User: Which surface does this 65-residue minibinder cover on its target, an exonuclease domain-containing protein from Saprospiraceae?

Target: MNYIILDLEATCWQGNAMDRNSEIIEIGAYRVNGYREWIDKFQSFVRPVEHPRLSTYCTDLTGITQQQVNKAKTFEHIFPLFEDWYYSLDGPHLMCTWGGKDMELIHADCLRHDVDDRFLPGFINLKSQYALLHRLPKEVGLIKALEYTEIEFEGSHHRAIDDAYNTAKLFLHYLDRWQY

Starting binder: NIVEALLEIVAAMRRRVYRRFRAIRRRSKGGDADDDAEIDELYEIFKKLNALSMALKRELKRQQQ

Structure prediction before any mutation:
């Protein structure tokens, strides 16, 4: 069994009023297996089209610069490359995310860019599973879950590739405990 | 293990379905009636493969507990 640990970053603003307008700006994923082996990764920046200028809130939160997104290709060019990478190896595989927001962002950008979303892989929400596993009264963010598990965060929080890496560490720590 | 073997077969079939879809889309973005009909058929197959894949994954997990 191969596992794809996916994280996304998207355009964001202070408050909730603009949440429907978020566009993916980074895709980060790691492929790991049931033997705890790290196989490969995918990383790309994505250029937003409806709100192409990043807010200062977004750049401060993510560390993603305007120059990085300006150099990137748009979602309709990058997302098929991600799917091609997802399907590039034989064997059964399952996508895992920390929360359900990543799939909502993918569907929203698929609609925005007329990308066919019918062949998207199914996924497991690790955030909700973690809360169930530990009988928490509410879901917790990735940083809190890592602290509880005594796993050190490596890299820059709110970069998709680094959050995916640390999510993969947490996933492998509980590899035999997830429900799906 | 038979469940693992079935998972490998289903995964290979899902990958072939995806690759055929991608081959069609590299050639055209849509609007060809024959291509659109083929993609619709690929999607029906893909849904069945997804359902089977999840059932087999749950059974494999049960056997390992």
């Amino acid at each position: 069994m191969n596992y794809i640990i996916l994280d996304l970053e998207a355009t964001c603003w202070q408050g909730n009023a603009m949440d429907r307008n978020s566009e993916i700006i980074e895709i980060g994923a790691y492929r790991v297996n049931g033997y705890r082996e790290w196989i490969d990764k995918f990383q790309s920046f994505v250029r937003p089209v409806e709100h192409p200028r990043l807010s200062t809130y977004c750049t401060d939160l993510t560390g993603i610069t305007q120059q990085q997104v300006n150099k990137a290709k748009t979602f309709e060019h990058i997302f098929p490359l991600f799917e091609d990478w997802y399907y590039s190896l034989d064997g059964p595989h399952l996508m895992c995310t920390w929360g359900g927001k990543d799939m909502e962002l993918i569907h929203a950008d698929c609609l925005r860019h007329d990308v066919d979303d019918r062949f998207l892989p199914g996924f497991i929400n690790l955030k909700s599973q973690y809360a169930l596993l530990h009988r928490l009264p509410k879901e917790v963010g990735l940083i809190k879950a890592l602290e509880y598990t005594e796993i050190e965060f490596e890299g820059s929080h709110h970069r998709a590739i680094d959050d995916a890496y640390n999510t993969a560490k947490l996933f492998l720590h509980y590899l035999d405990r997830w429900q799906y | 293990n038979i469940v693992e073997a079935l998972l490998e077969i289903v995964a290979a079939m899902r990958r072939r379905v995806y690759r055929r879809f991608r081959a069609i889309r590299r050639r055209s973005k849509g609007g060809d009636a024959d291509d659109d009909a083929e993609i619709d058929e690929l999607y029906e197959i893909f849904k069945k493969l997804n359902a089977l894949s999840m059932a087999l994954k749950r059974e494999l997990k049960r056997q390992q507990q």

Advisor: Its two helices cover the target's helix around D84 and Y87, the loops bearing P92 and F119, the strand at H93, and both chain ends. All structures and binding changes here are computed predictions, not measurements.

User: What happens if the binder takes F to Y at position 21 and L to W at position 42?

Advisor: Both original residues rest against target F119, and F21 also touches D116. The design is a far poorer predicted binder, with no reliable pose. Added bulk may crowd F119, but the edits can't be separated.

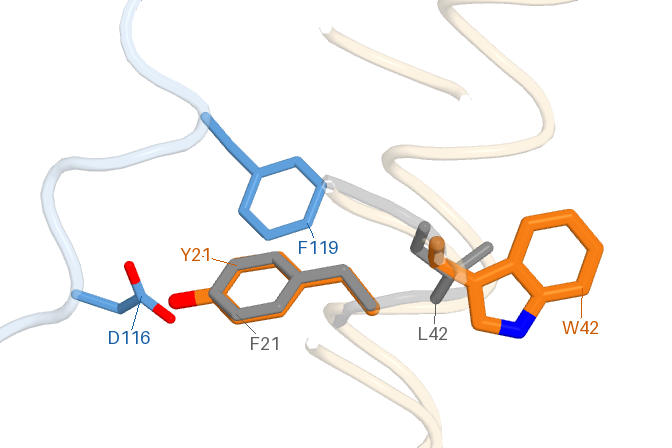
F to Y at position 21 and L to W at position 42, near target D116 and F119, with old side chains gray, new ones orange and target residues blue. Only one of the repeated predictions is pictured each time, with dashes for its possible hydrogen bonds; a bond that most other predictions lack is treated as absent in the text.

User: And A to Q at position 11 with F to I at position 46?

Advisor: A11 sits against target G91 and P92, and F46 against F119. Predicted binding is much weaker, and the placement is uncertain. Glutamine may overfill alanine's space, or isoleucine may be a poor substitute for a ring.

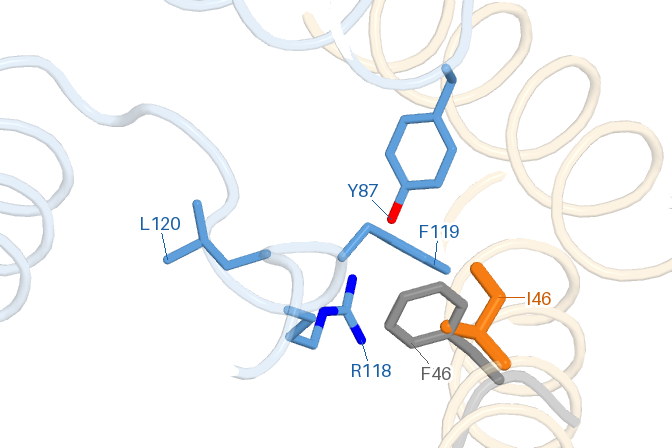
F to I at position 46, overlaid on the earlier pose, near target Y87, F119 and L120.

User: How about R to K at position 15 with F to Y at position 21?

Advisor: R15 hydrogen-bonds to the target backbone at Y87 and S88, packs against Y87 and L89, and pairs with D90. F21 touches D116 and F119. The edits are predicted to be strongly deleterious. Y21 retains those neighbors, while K15 keeps only the Y87 bond and D90 salt bridge, suggesting that arginine supplies more than charge.

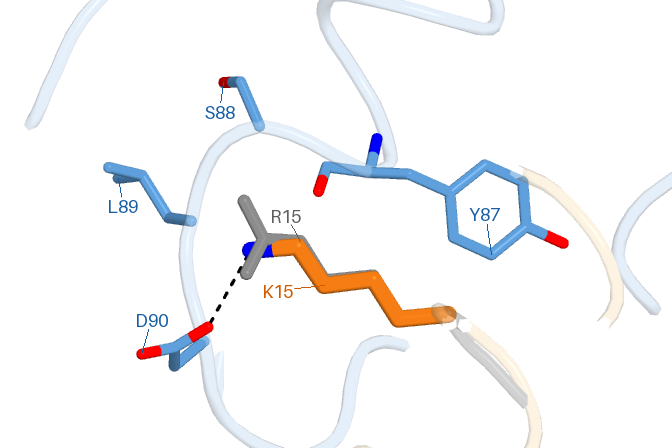
R to K at position 15, beside target Y87, S88, L89 and D90.

User: Suppose R to K at position 15 comes with L to Y at position 42?

Advisor: This alters the same arginine network and the leucine on target F119. The design is predicted to bind far more weakly, without a dependable pose. Lysine is again suspect, though never tested alone.

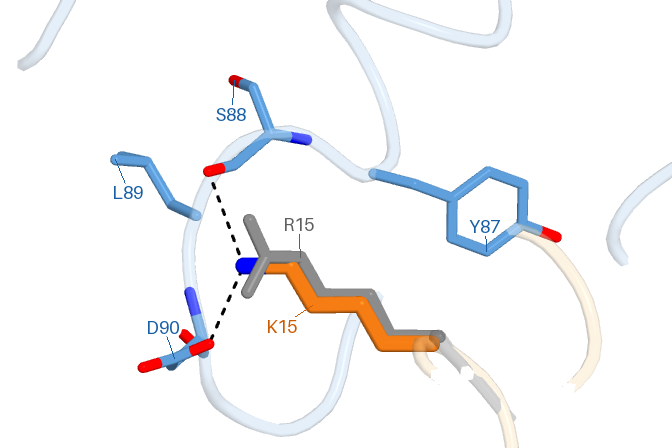
R to K at position 15, with the target stretch from Y87 to D90.

User: What about R to W at position 14 and R to K at position 26?

Advisor: R14 only grazes target Y87, H93 and P121, while R26 forms a salt bridge with D84. The pair is predicted to be neutral. W14 hydrogen-bonds to Y87 and packs against P121, but K26 loses the bridge, so gains may offset losses.

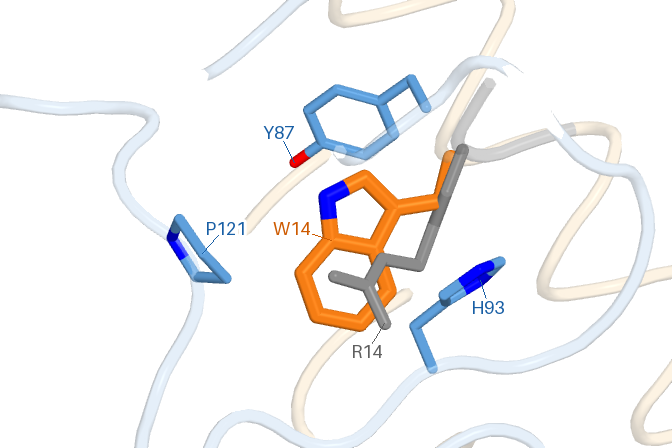
R to W at position 14, among target Y87, H93 and P121.

User: A to F at position 11, plus L to E at position 42?

Advisor: A11 meets target G91 and P92, and L42 meets F119. The result is a much poorer predicted binder whose pose is unresolved. A ring may not fit against that loop, and a carboxylate may suit F119 badly.

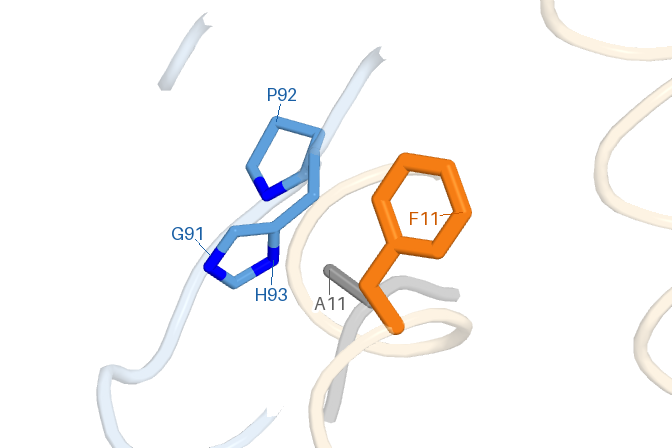
A to F at position 11, by target G91, P92 and H93.

User: What follows from L to F at position 42 and K to G at position 61?

Advisor: L42 touches target F119, and K61 hydrogen-bonds to the W178 backbone. Predicted binding falls sharply, leaving no trustworthy pose. Glycine cannot make that side-chain bond and tends to loosen helices, though either edit could be responsible.

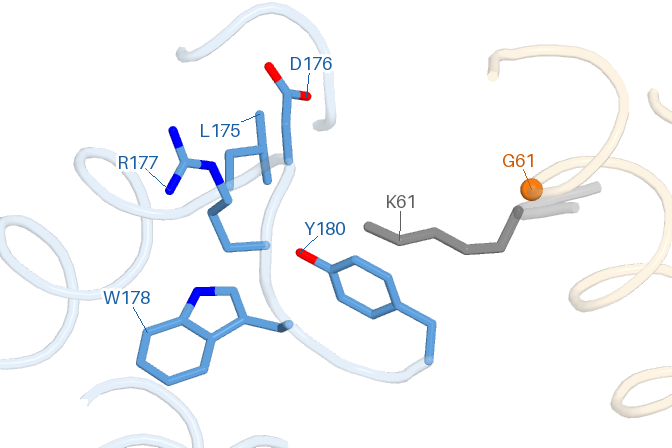
K to G at position 61, near target L175, W178 and Y180.

User: And D to N at position 40 with L to M at position 42?

Advisor: D40 pairs with target R118, next to L42's contact with F119. These modest substitutions are predicted to be highly deleterious, and the binder can't be placed reliably. Removing the charge that complements R118 may contribute.

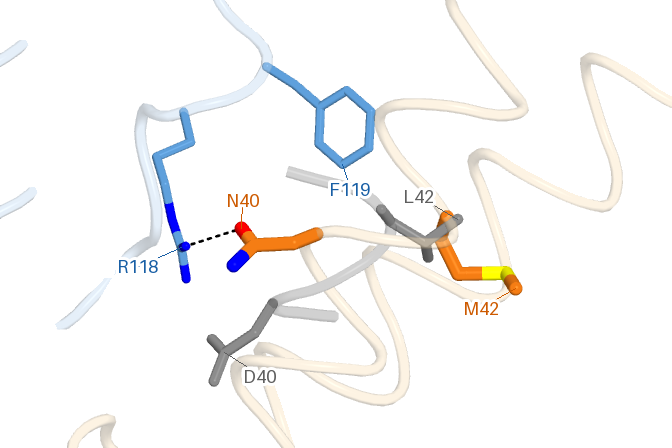
D to N at position 40 and L to M at position 42, by target R118 and F119.

User: How do Y to H at position 43 and S to H at position 53 fare?

Advisor: Y43 lies against target R118 and F119, while S53 makes no lasting contact. This design is predicted to bind more tightly and becomes the best design so far. H43 keeps both neighbors. H53 reaches M1, P92, H93 and L94 and hydrogen-bonds to the H93 backbone. Filling that space plausibly helps, though neither edit is isolated.

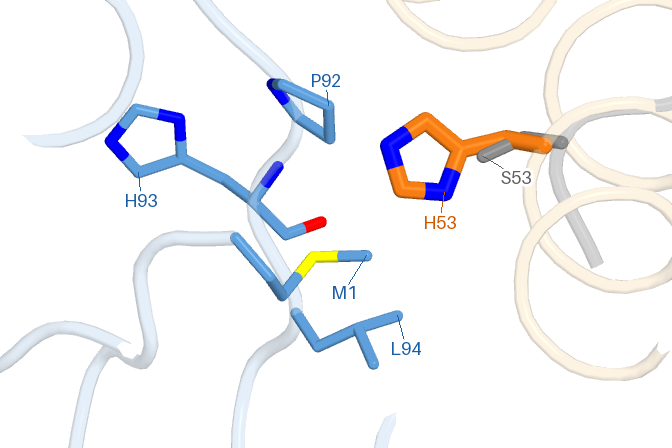
S to H at position 53, with target M1, P92, H93 and L94.

User: Building on that, what about R to W at position 15 and I to Q at position 39?

Advisor: R15 binds along the target's Y87 to D90 stretch, and I39 touches F119. Against the best design so far, this is a far poorer predicted binder, with its pose in doubt. Tryptophan cannot form the salt bridge, and glutamine makes a hydrophobic contact polar, so both may cost something.

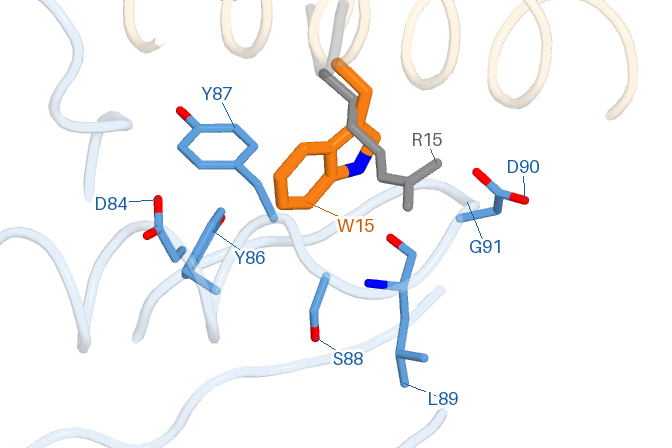
R to W at position 15, overlaid on the earlier pose, near target Y87, S88 and D90.

User: And R to M at position 14 with K to I at position 57?

Advisor: In the best design so far, R14 hydrogen-bonds to the target's H93 backbone. K57 touches M1, L94 and Y180, hydrogen-bonding to the last. The new design is a far better predicted binder, so both edits join the two histidines. M14 packs against H93, and I57 against M1, L94 and Y180. Binder N50 also gains contact with P121, and K61 with W178 and Y180. Nonpolar side chains probably suit these surfaces because burying a charge is costly.

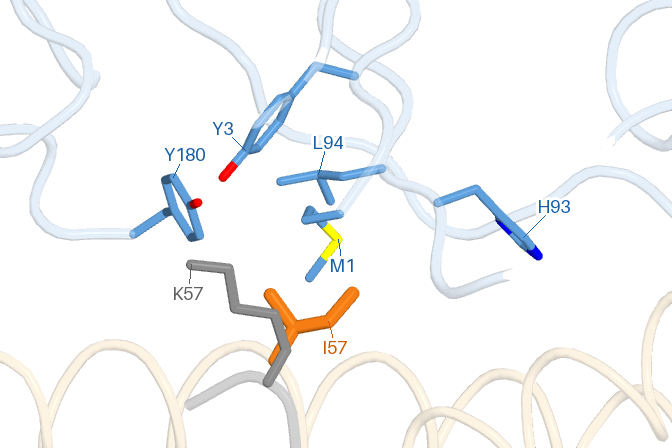
K to I at position 57, near target M1, L94 and Y180.

User: From there, E to L at position 8 and L to K at position 42?

Advisor: E8 rests on target P92, and L42 on F119. Predicted binding is about unchanged, so neither edit is kept. L8 only brushes the loop, while K42 still packs against F119, perhaps through its hydrocarbon stem. Leucine is therefore not essential here, and the contacts don't explain the earlier losses involving position 42.

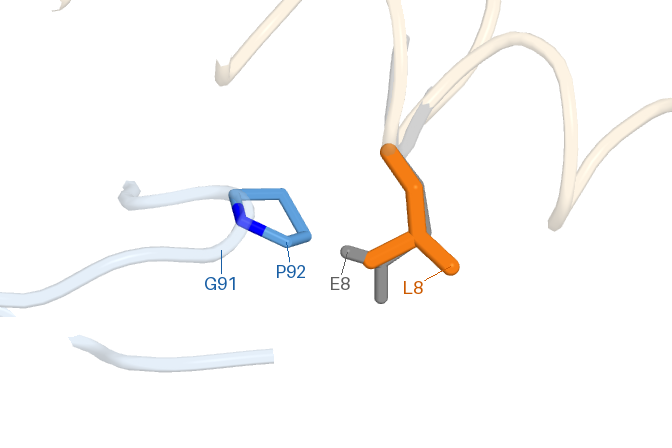
E to L at position 8, beside target G91 and P92.

User: What about R to P at position 22 with F to V at position 46?

Advisor: R22 pairs with target D84, and F46 now touches Y87, F119 and L120. The design is predicted to bind much more weakly. The binder shifts, and neither new residue holds a contact. Proline probably disrupts the first helix, while valine, like isoleucine, lacks the ring's reach.

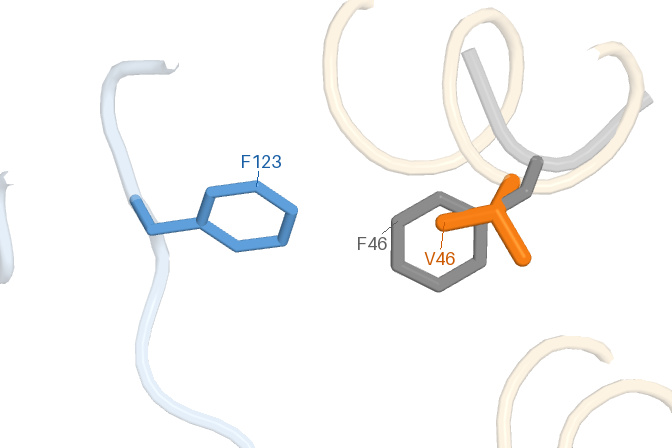
F to V at position 46, with the old binder overlaid on the new pose, near target F123.

User: A to S at position 11 and H to N at position 53?

Advisor: A11 touches target G91, and H53 touches P92 and H93. The predicted effect is neutral, and the best design so far stands. S11 meets P92, apparently small enough where glutamine and phenylalanine may not be. N53 hardly reaches H93, so histidine's packing seems dispensable in this design.

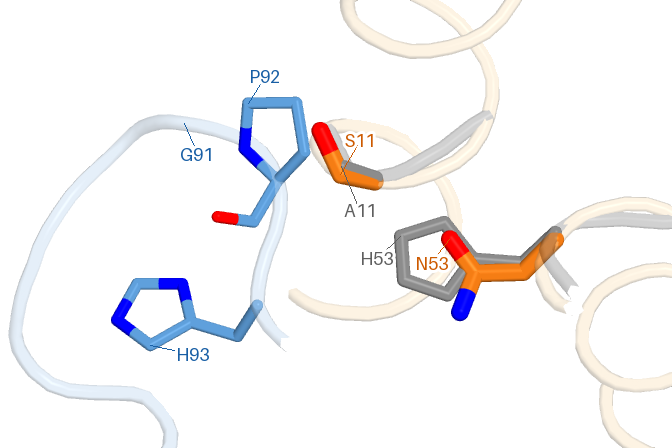
A to S at position 11 and H to N at position 53, along target G91, P92 and H93.

User: How about R to S at position 19 with K to R at position 61?

Advisor: R19 skims target Y87 and S88. K61 hydrogen-bonds to the W178 backbone and packs against W178 and Y180. The design is predicted to bind about as tightly and isn't adopted. S19 makes no steady contact, while R61 keeps the backbone bond and adds one to L175. Either long, basic residue seems to serve there.

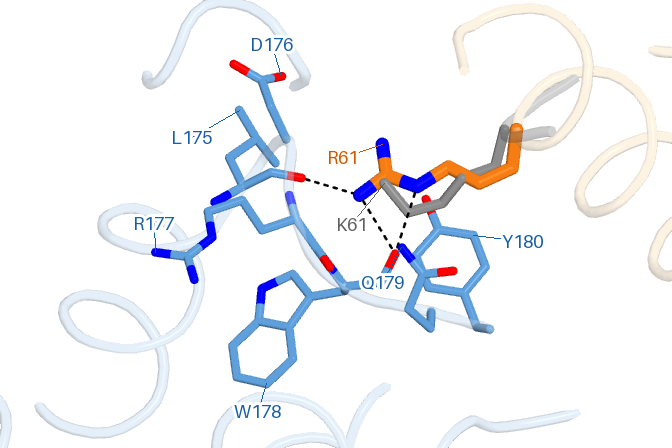
K to R at position 61, near target L175, D176, W178 and Y180.

User: And V to T at position 17 with H to N at position 53?

Advisor: V17 packs against target F119, and H53 against P92 and H93. Together the edits are predicted to be neutral and are left behind. T17 and N53 make only glancing contact with F119 and H93 respectively, suggesting that neither position carries much of the interface now.

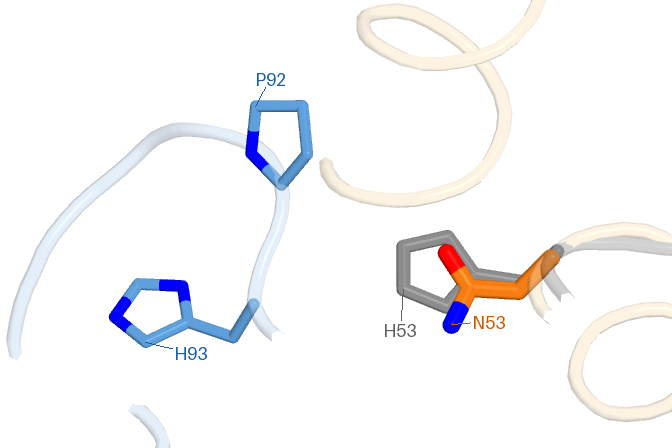
H to N at position 53, beside target P92 and H93.

User: Which design is best overall, and what does this target want?

Advisor: The best carries M14, H43, H53 and I57, and is a far better predicted binder than the start.

Final binder: NIVEALLEIVAAMMRRVYRRFRAIRRRSKGGDADDDAEIDELHEIFKKLNALHMALIRELKRQQQ

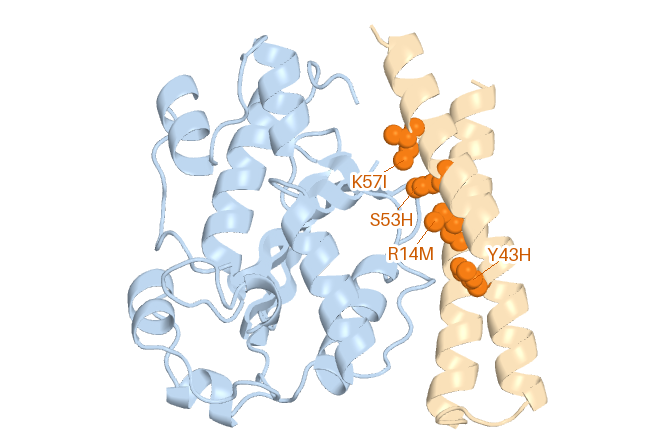
The final complex, with the target pale blue, the binder pale orange and side chains that differ from the start as orange spheres.

The predictions favor a hydrophobic cluster around target F119, including binder F21, I39 and F46, with nonpolar M14 against H93 and I57 against M1, L94 and Y180. They favor keeping the binder's polar partners: R15 for target D90 and the nearby backbone, Y18 and R22 for D84, D40 for R118, and lysine or arginine at 61 for the W178 backbone. Position 11 appears to need a small side chain, while 17 and 53 tolerate threonine and asparagine.

They argue against bulk at 11, replacing R15 or the phenylalanines at 21 and 46, and putting proline or glycine in the helices. Position 42 calls for caution, since lysine is the only replacement tried without a large predicted loss. Because every edit comes paired with another, these single-position preferences remain inferences.